# A nanobody against a halobacterial winged helix-turn-helix protein

The target is a winged helix-turn-helix domain-containing protein from Halobacteria.

Target sequence: MSSTKDSPNTEDSGAYAEDSALTQLLGNGPKVSIIAAFLADPDPEFDYNVTEIADLAGVSRNTVYRHLDDLVDIGVIQKTRESGGSPRYKLNEDNAAAKRMAQLEWDLIDVLYEEE

Starting nanobody, numbered sequentially along the chain: QVQLQESGGGLVQPGGSLRLSCTASESFSDINSMGWYRQISGKERELVARISTYWDITDYSDSVKGRFTITRDNTKNTVYLQMNSLKRGDTAVYYCNAITYDGRSIRRIWGQGTQVTVSS

Folding the sequences together gives this model.
Amino acid sequence: MSSTKDSPNTEDSGAYAEDSALTQLLGNGPKVSIIAAFLADPDPEFDYNVTEIADLAGVSRNTVYRHLDDLVDIGVIQKTRESGGSPRYKLNEDNAAAKRMAQLEWDLIDVLYEEE
Amino acid sequence: QVQLQESGGGLVQPGGSLRLSCTASESFSDINSMGWYRQISGKERELVARISTYWDITDYSDSVKGRFTITRDNTKNTVYLQMNSLKRGDTAVYYCNAITYDGRSIRRIWGQGTQVTVSS
Repeated sequence: MSSTKDSPNTEDSGAYAEDSALTQLLGNGPKVSIIAAFLADPDPEFDYNVTEIADLAGVSRNTVYRHLDDLVDIGVIQKTRESGGSPRYKLNEDNAAAKRMAQLEWDLIDVLYEEE
Repeated sequence: QVQLQESGGGLVQPGGSLRLSCTASESFSDINSMGWYRQISGKERELVARISTYWDITDYSDSVKGRFTITRDNTKNTVYLQMNSLKRGDTAVYYCNAITYDGRSIRRIWGQGTQVTVSS
């Protein structure tokens, strides 16, 4: 299976993390983009496989693989289950650093985005 | 399109209490947070309180800390603002606000406002 960039409609869905408040502050480094992608979903209980993470973060699957273990080791991301042989991941909502990253993004939204 | 309906405003004596409600008209799936801002006559809107949709995180302006409490009922798509120990300086139009996220853009949605008057 090729990378997530093979879909003919990828332009319409765009990378969720590209316009996030977190990436606007910290830049589009791979780990920041991965975290921002997880913060974009309003329900942190949703889990994702590596392909879905790559799509949301706007990075390749190989990039996700290179960085995801570090995020799991720190405890910001947690592995939830295996589904069809593929591991799935979510934000660890009980982790203090993950909660503070969510708070940071929330504070940034209040500053960076205007009324429409 | 999400719409917000506020209720619960009115006239109250200093030291009294009111409870404001704000209900979103559609699914919360794209709502990041909800909150309350107020506009005191002749001033800019200011934050009163806000609450994250899914995280256990709240934020309050200094002027209301300890007196106001924001809570959320996800099953009713509703947030509440319990306002205790009201002062004449709390007189304002209170606006519900939601932050929505459509996959690329963050947008603020405002309610029509509800008047709170703390009587002299």

Every structure and binding outcome here comes from computation, and none has been measured.

## CDR2 and the surface around target Pro44

The first variant carries W55L in CDR2, where the binder's Trp55 spreads across target Pro44, Leu91, Glu93, Ala98, Lys99 and Ala102. The predicted effect is strongly positive, and this variant becomes the template, the design on which further substitutions are made and judged. Leucine keeps only target Leu91 and Glu93, but binder Asn32 and Tyr54 gain hydrogen bonds to the backbone of target Leu39. The bulky indole may have kept the neighboring loops from settling.

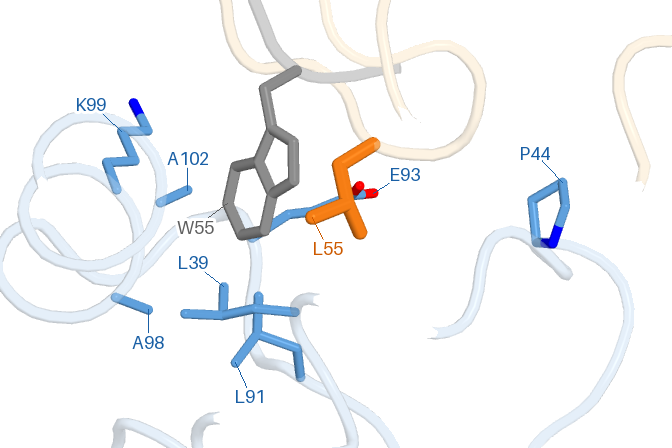
W55L near target Pro44, Leu91 and Glu93, with the old side chain in gray, the new one in orange and target residues in blue. The close-ups each come from a single predicted structure, whose polar contacts are dashed; the description keeps to bonds found in a majority of the models.

Y54G, D102P and R108I come together. Binder Tyr54 bonds to the backbone of target Leu39 and rests on Asp41, Pro42 and Pro44, while binder Asp102 has no steady partner. Binder Arg108 lies against target Ile109 and Tyr113 and forms a salt bridge with Asp110. The trio is predicted to boost binding, and all three join the template. Gly54 only grazes target Pro44, which binder Leu55 now reaches, and Pro102 makes no lasting contact. Ile108 keeps target Ile109 and Tyr113, plausible partners for a nonpolar side chain, but no single substitution can be credited.

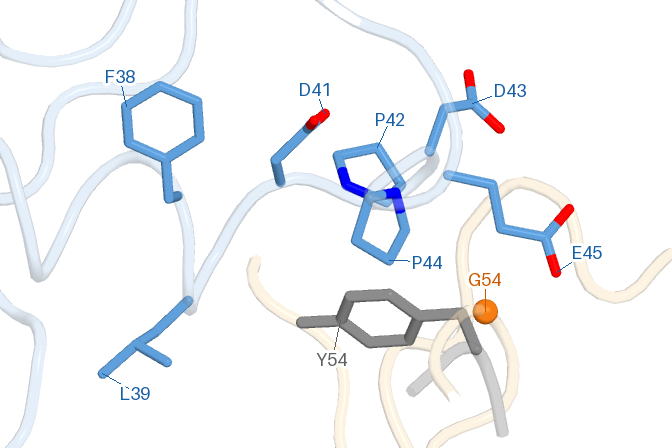
Y54G beside target Leu39, Asp41, Pro42 and Pro44.

## Target Trp106 and the loop at Ala40

R50S replaces a CDR2 arginine that leans on target Trp106 and forms salt bridges with Asp107 and Asp110. The variant is a far poorer predicted binder, so Arg50 stays. No reliable binding pose emerges, probably because serine supplies neither the reach nor the positive charge that this acidic stretch of helix invites.

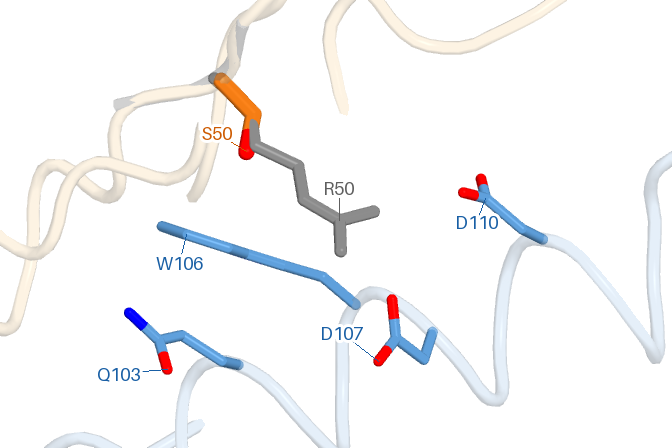
R50S laid onto the template's pose, near target Trp106, Asp107 and Asp110.

In CDR3, Y101F removes the hydroxyl from a tyrosine that touches target Ser20 and Ala40 and hydrogen-bonds to Glu105. The change is computed to be unfavorable and is dropped. Phenylalanine still meets target Ala40 and now touches Tyr16, but it cannot bond to Glu105, which suggests that the hydroxyl contributes along with the ring.

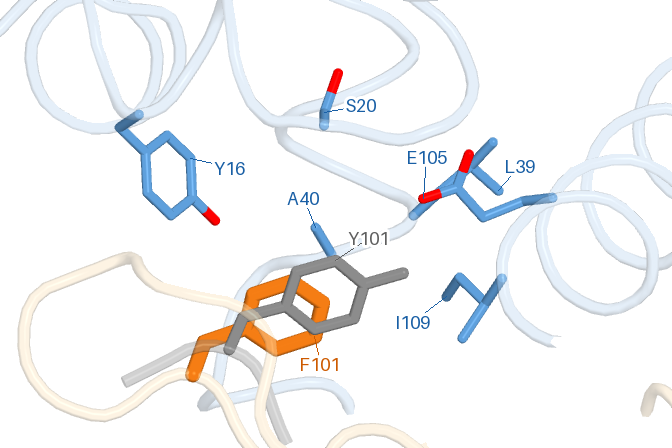
Y101F among target Tyr16, Ser20, Ala40 and Glu105.

R50G removes the whole side chain that links binder position 50 to target Trp106, Asp107 and Asp110. This variant ranks far lower than the template and is set aside. As with serine, the complex cannot be modelled with confidence, pointing again to the arginine as an anchor.

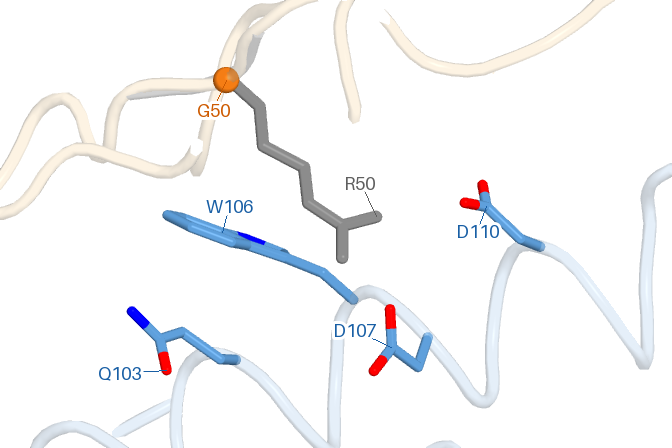
R50G laid onto the template's pose, beside target Trp106, Asp107 and Asp110.

Another variant combines D30S and N32S in CDR1 with R104Y in CDR3. Binder Asp30 brushes target Pro42, Asn32 hydrogen-bonds to the backbone of target Ala40, and Arg104 rests on target Tyr16. The predicted effect is neutral, and the template is unchanged. Both serines touch the target only lightly, while Tyr104 lies along target Gly14, Ala15 and Tyr16. The hydrogen bond from Asn32 may be dispensable, although gains and losses could be canceling.

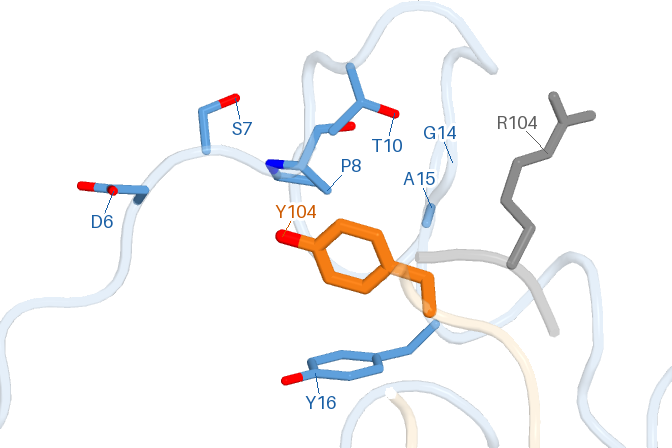
R104Y near target Gly14, Ala15 and Tyr16.

N32Y puts an aromatic ring in place of that same asparagine, with its bond to the backbone of target Ala40. It is predicted to diminish binding sharply and is not kept. Tyr32 contacts target Ala40, Glu105 and Trp106, but binder Tyr37 no longer presses against target Asp110, and binder Ile106 leaves target Ser20. Since serine appears tolerable here, the likely problem is bulk that disturbs the fit elsewhere.

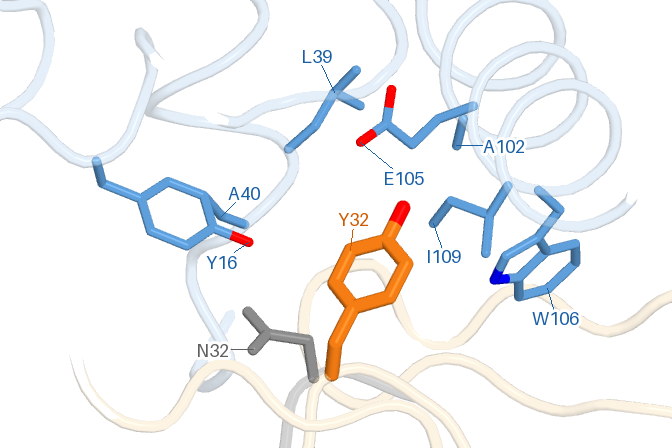
N32Y among target Ala40, Glu105 and Trp106.

## The patch at target Leu91 and Glu93

L55E introduces a negative charge where the template's leucine touches target Pro44 and Glu93. The variant ranks lower and is discarded. Glu55 sits against target Leu91 and Glu93, and a carboxylate is probably ill suited to one greasy neighbor and another of like charge.

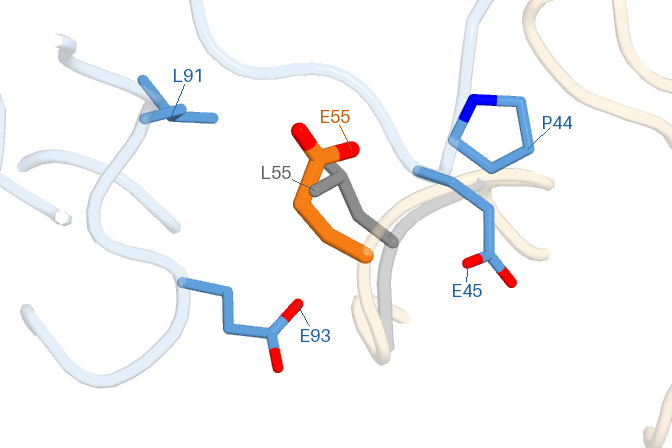
L55E beside target Pro44, Leu91 and Glu93.

L55Y exchanges the same leucine, still next to target Pro44 and Glu93, for tyrosine. Predicted binding is essentially unchanged, so leucine remains. Tyr55 meets target Leu91 and Glu93 and hydrogen-bonds to the backbone of Phe38. The site seems to accept an uncharged side chain of moderate size, even an aromatic one, more readily than tryptophan or an acid.

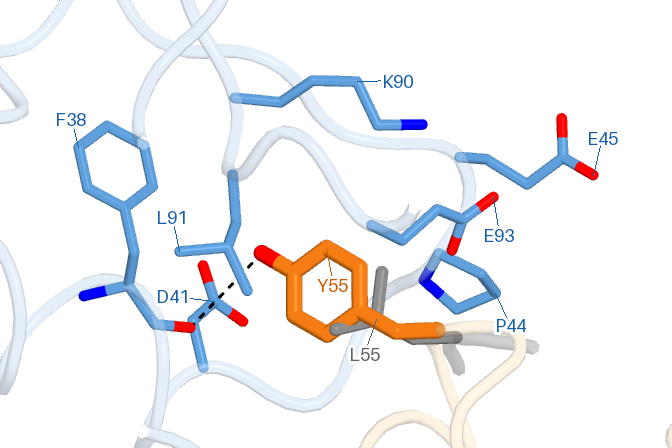
L55Y near target Phe38, Leu91 and Glu93.

## The target helix from Glu105 to Tyr113

I51M, I99M and I108F replace three binder isoleucines at once. Ile51 skims target Trp106, Ile99 touches target Ile109, and Ile108 contacts both Ile109 and Tyr113. The combination is computed to be highly unfavorable, and none of it is retained. The new side chains keep the same partners, yet binder Ser33 loses its hydrogen bond to target Trp106, and binder Tyr37 loses its hold on target Asp110. The altered shapes may unseat the helix, though the responsible substitution cannot be singled out.

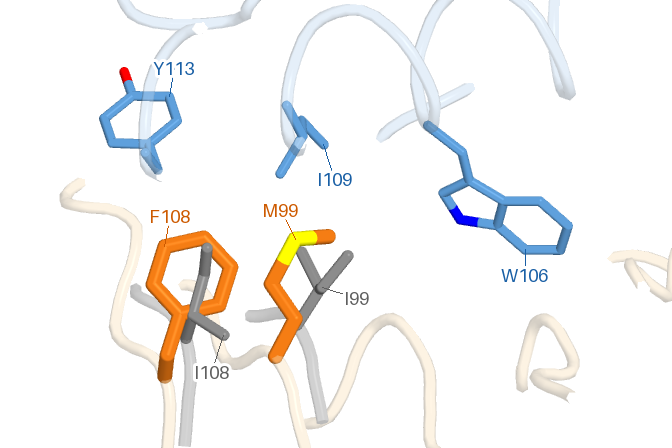
I108F and I99M against target Trp106, Ile109 and Tyr113.

S52V changes a CDR2 serine that makes only glancing contact with target Trp106. The predicted effect is strongly negative, and serine stays. The variant yields no dependable pose. So light a contact does not explain this, although a branched side chain might crowd the tryptophan or distort the binder's loop.

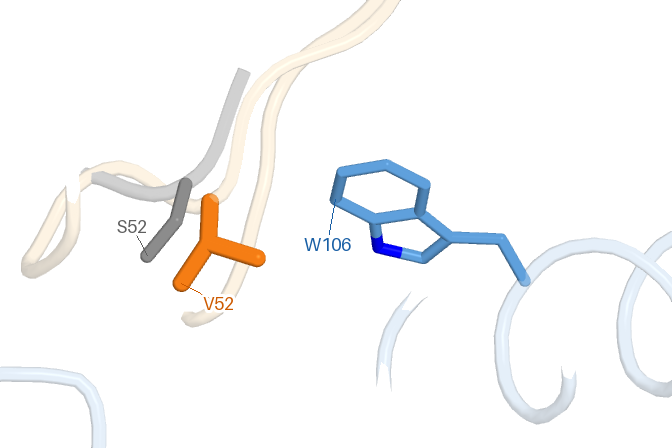
S52V next to target Trp106.

Y101D swaps the binder's tyrosine, with its contacts to target Ser20 and Ala40 and its bond to Glu105, for aspartate. The result is a much poorer predicted binder and is not carried forward. No convincing complex is found. Aspartate presumably leaves the ring's space unfilled while bringing negative charge toward target Glu105.

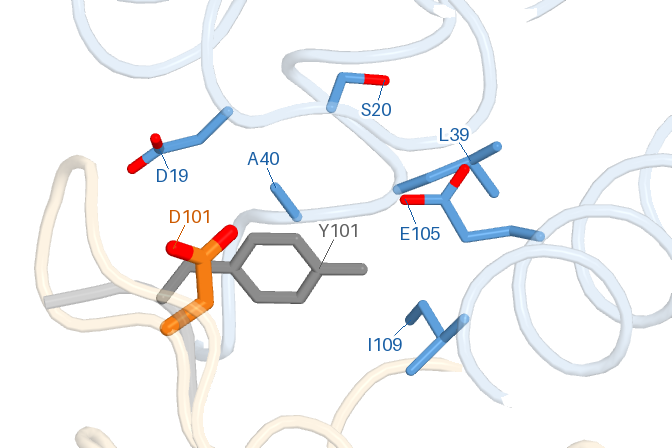
Y101D near target Ser20, Ala40 and Glu105.

## CDR3 and the flanks of target Trp106

R104Y is now made alone, replacing the binder arginine that lies against target Tyr16. The variant ranks about level with the template, which keeps its arginine. Tyr104 touches target Tyr16 and Leu56. Either side chain can offer a flat face to an aromatic neighbor, so positive charge seems unnecessary here.

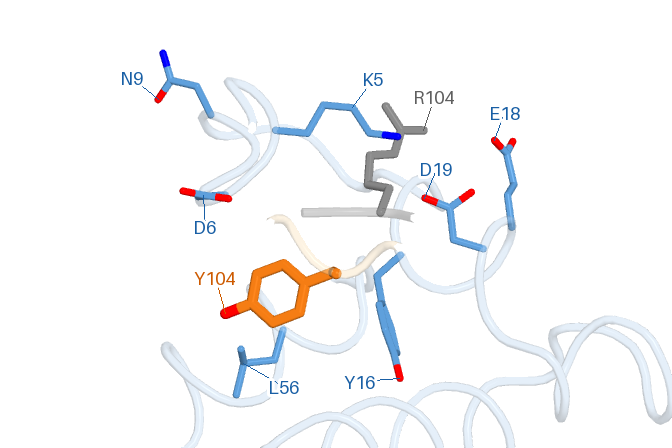
R104Y beside target Tyr16 and Leu56.

S33G, S52D and G103D form the next variant. Binder Ser33 rests against target Trp106 and hydrogen-bonds to it, Ser52 grazes the same residue, and Gly103 just reaches target Tyr16. Together the substitutions are predicted to diminish binding, and the set is not adopted. Gly33 loses the hydrogen bond, Asp52 brushes target Ala102 and Trp106, and Asp103 has no steady partner. Binder Ile57 and Asp59 also lose contact with target Trp106, and binder Thr58 loses its backbone bond to target Gln103. A looser grip around the tryptophan is a plausible cause.

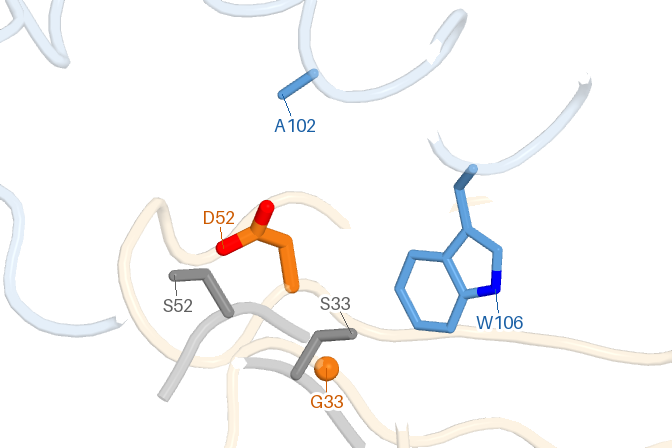
S33G and S52D near target Ala102 and Trp106.

G103D by itself replaces only the CDR3 glycine at the fringe of target Tyr16. The predicted effect is positive, and Asp103 enters the template. It makes no persistent contact with the target, so the contacts do not explain the gain, though replacing glycine may steady the loop. The preceding variant's loss therefore probably stems from S33G, S52D or both.

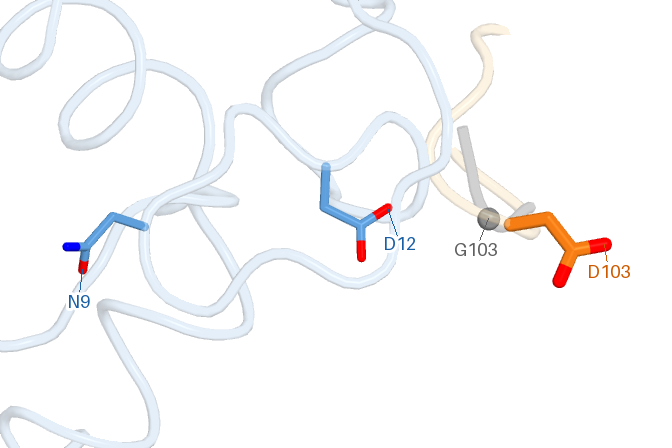
G103D with target Asn9 and Asp12.

Y101K places a positive charge at the binder tyrosine that meets target Ser20, Ala40 and Glu105. This variant ranks far lower and is left behind. Lysine forms a salt bridge with target Asp41 instead, the pose shifts, and binder Arg50 loses its bond to the backbone of target Trp106. A new ion pair apparently cannot replace the combination of ring and hydroxyl.

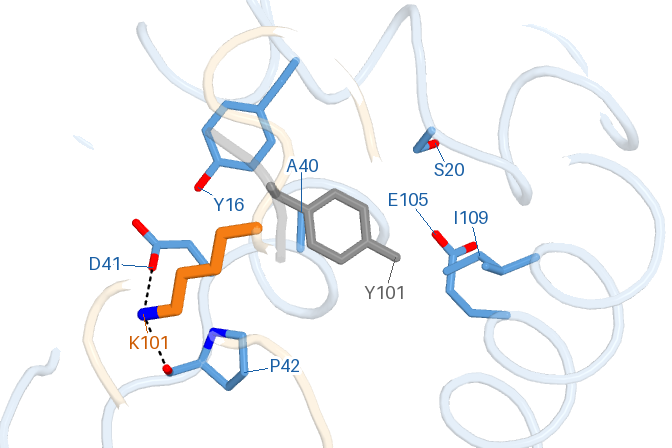
Y101K among target Ser20, Ala40, Asp41 and Glu105.

I106W enlarges a CDR3 isoleucine nestled among target Asp19, Ser20, Ala21, Ile109 and Tyr113. The substitution is computed to be unfavorable, so isoleucine stays. The new tryptophan keeps target Ile109 and Tyr113, reaches Ala40 and bonds to Glu105, but leaves residues 19 to 21. Binder Asn32 and Arg50 lose their hydrogen bonds to the target backbone, suggesting that the ring fits only at its neighbors' expense.

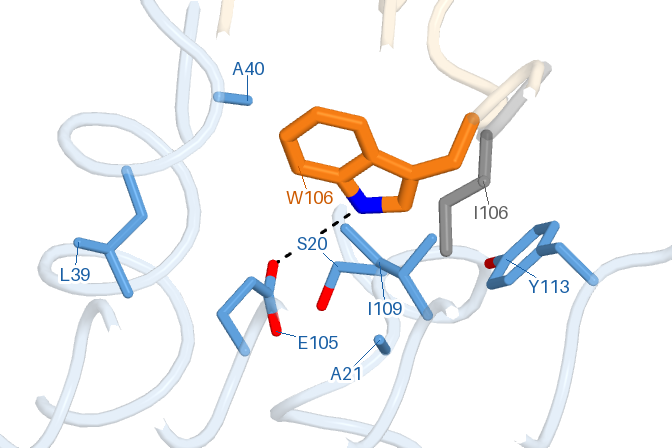
I106W among target Ser20, Ala21, Glu105, Ile109 and Tyr113.

S33Y replaces the small CDR1 residue that both touches and hydrogen-bonds to target Trp106. Its predicted effect is strongly negative, and it is not kept. Tyr33 still contacts the tryptophan but without the hydrogen bond, and it is probably too large for the space that serine occupies.

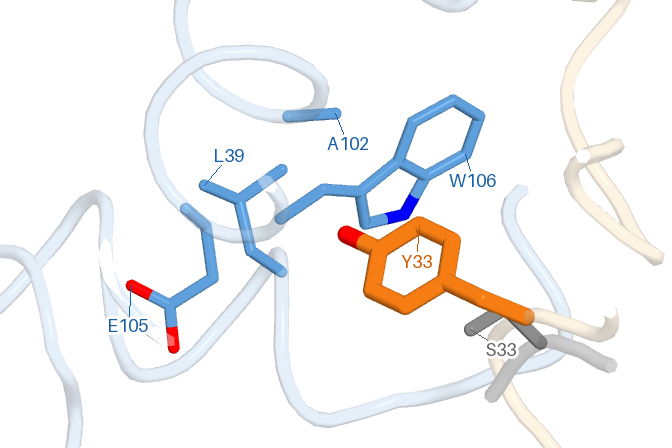
S33Y near target Leu39, Glu105 and Trp106.

## What the target asks of a binder

The best design carries Y54G, W55L, D102P, G103D and R108I. It is a far better predicted binder than the starting nanobody, and its interface is modelled with confidence.

Its sequence is: QVQLQESGGGLVQPGGSLRLSCTASESFSDINSMGWYRQISGKERELVARISTGLDITDYSDSVKGRFTITRDNTKNTVYLQMNSLKRGDTAVYYCNAITYPDRSIRIIWGQGTQVTVSS

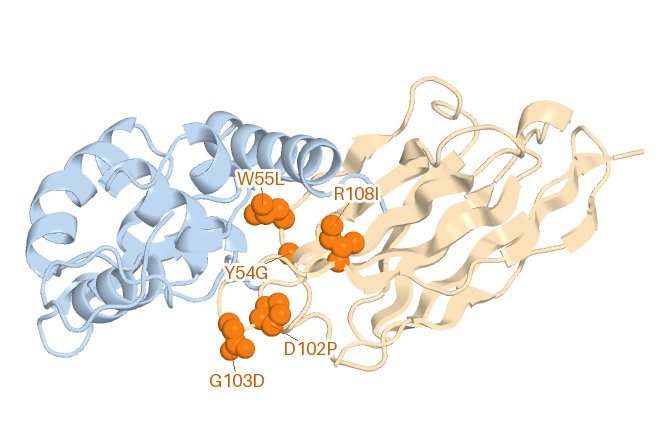
The final complex, with the target in pale blue, the binder in pale orange and side chains that differ from the start as orange spheres.

The predictions favor an interface centered on target Trp106 and its helix. Binder Arg50 supplies the reach and charge to pair with target Asp107 and Asp110, while framework Tyr37 also bonds to Asp110. Small serines at binder positions 33 and 52 flank the tryptophan, and Ile57 lies against it. Binder position 101 is best served by tyrosine, whose ring meets target Ser20 and Ala40 and whose hydroxyl reaches Glu105. Binder isoleucines at 99, 106 and 108 cover the nonpolar surface of target Ile109 and Tyr113.

Toward the edges, the predictions favor leucine or tyrosine at binder position 55 and a small polar residue at 32. They prefer aspartate to glycine at 103 and accept either arginine or tyrosine at 104. They disfavor shortening Arg50, placing a charge at 101 or an acid at 55, branching at 52, and adding bulk through tyrosine at 32 or 33 or tryptophan at 55 or 106. On this target, a side chain that gains contacts of its own often does so while its neighbors lose theirs.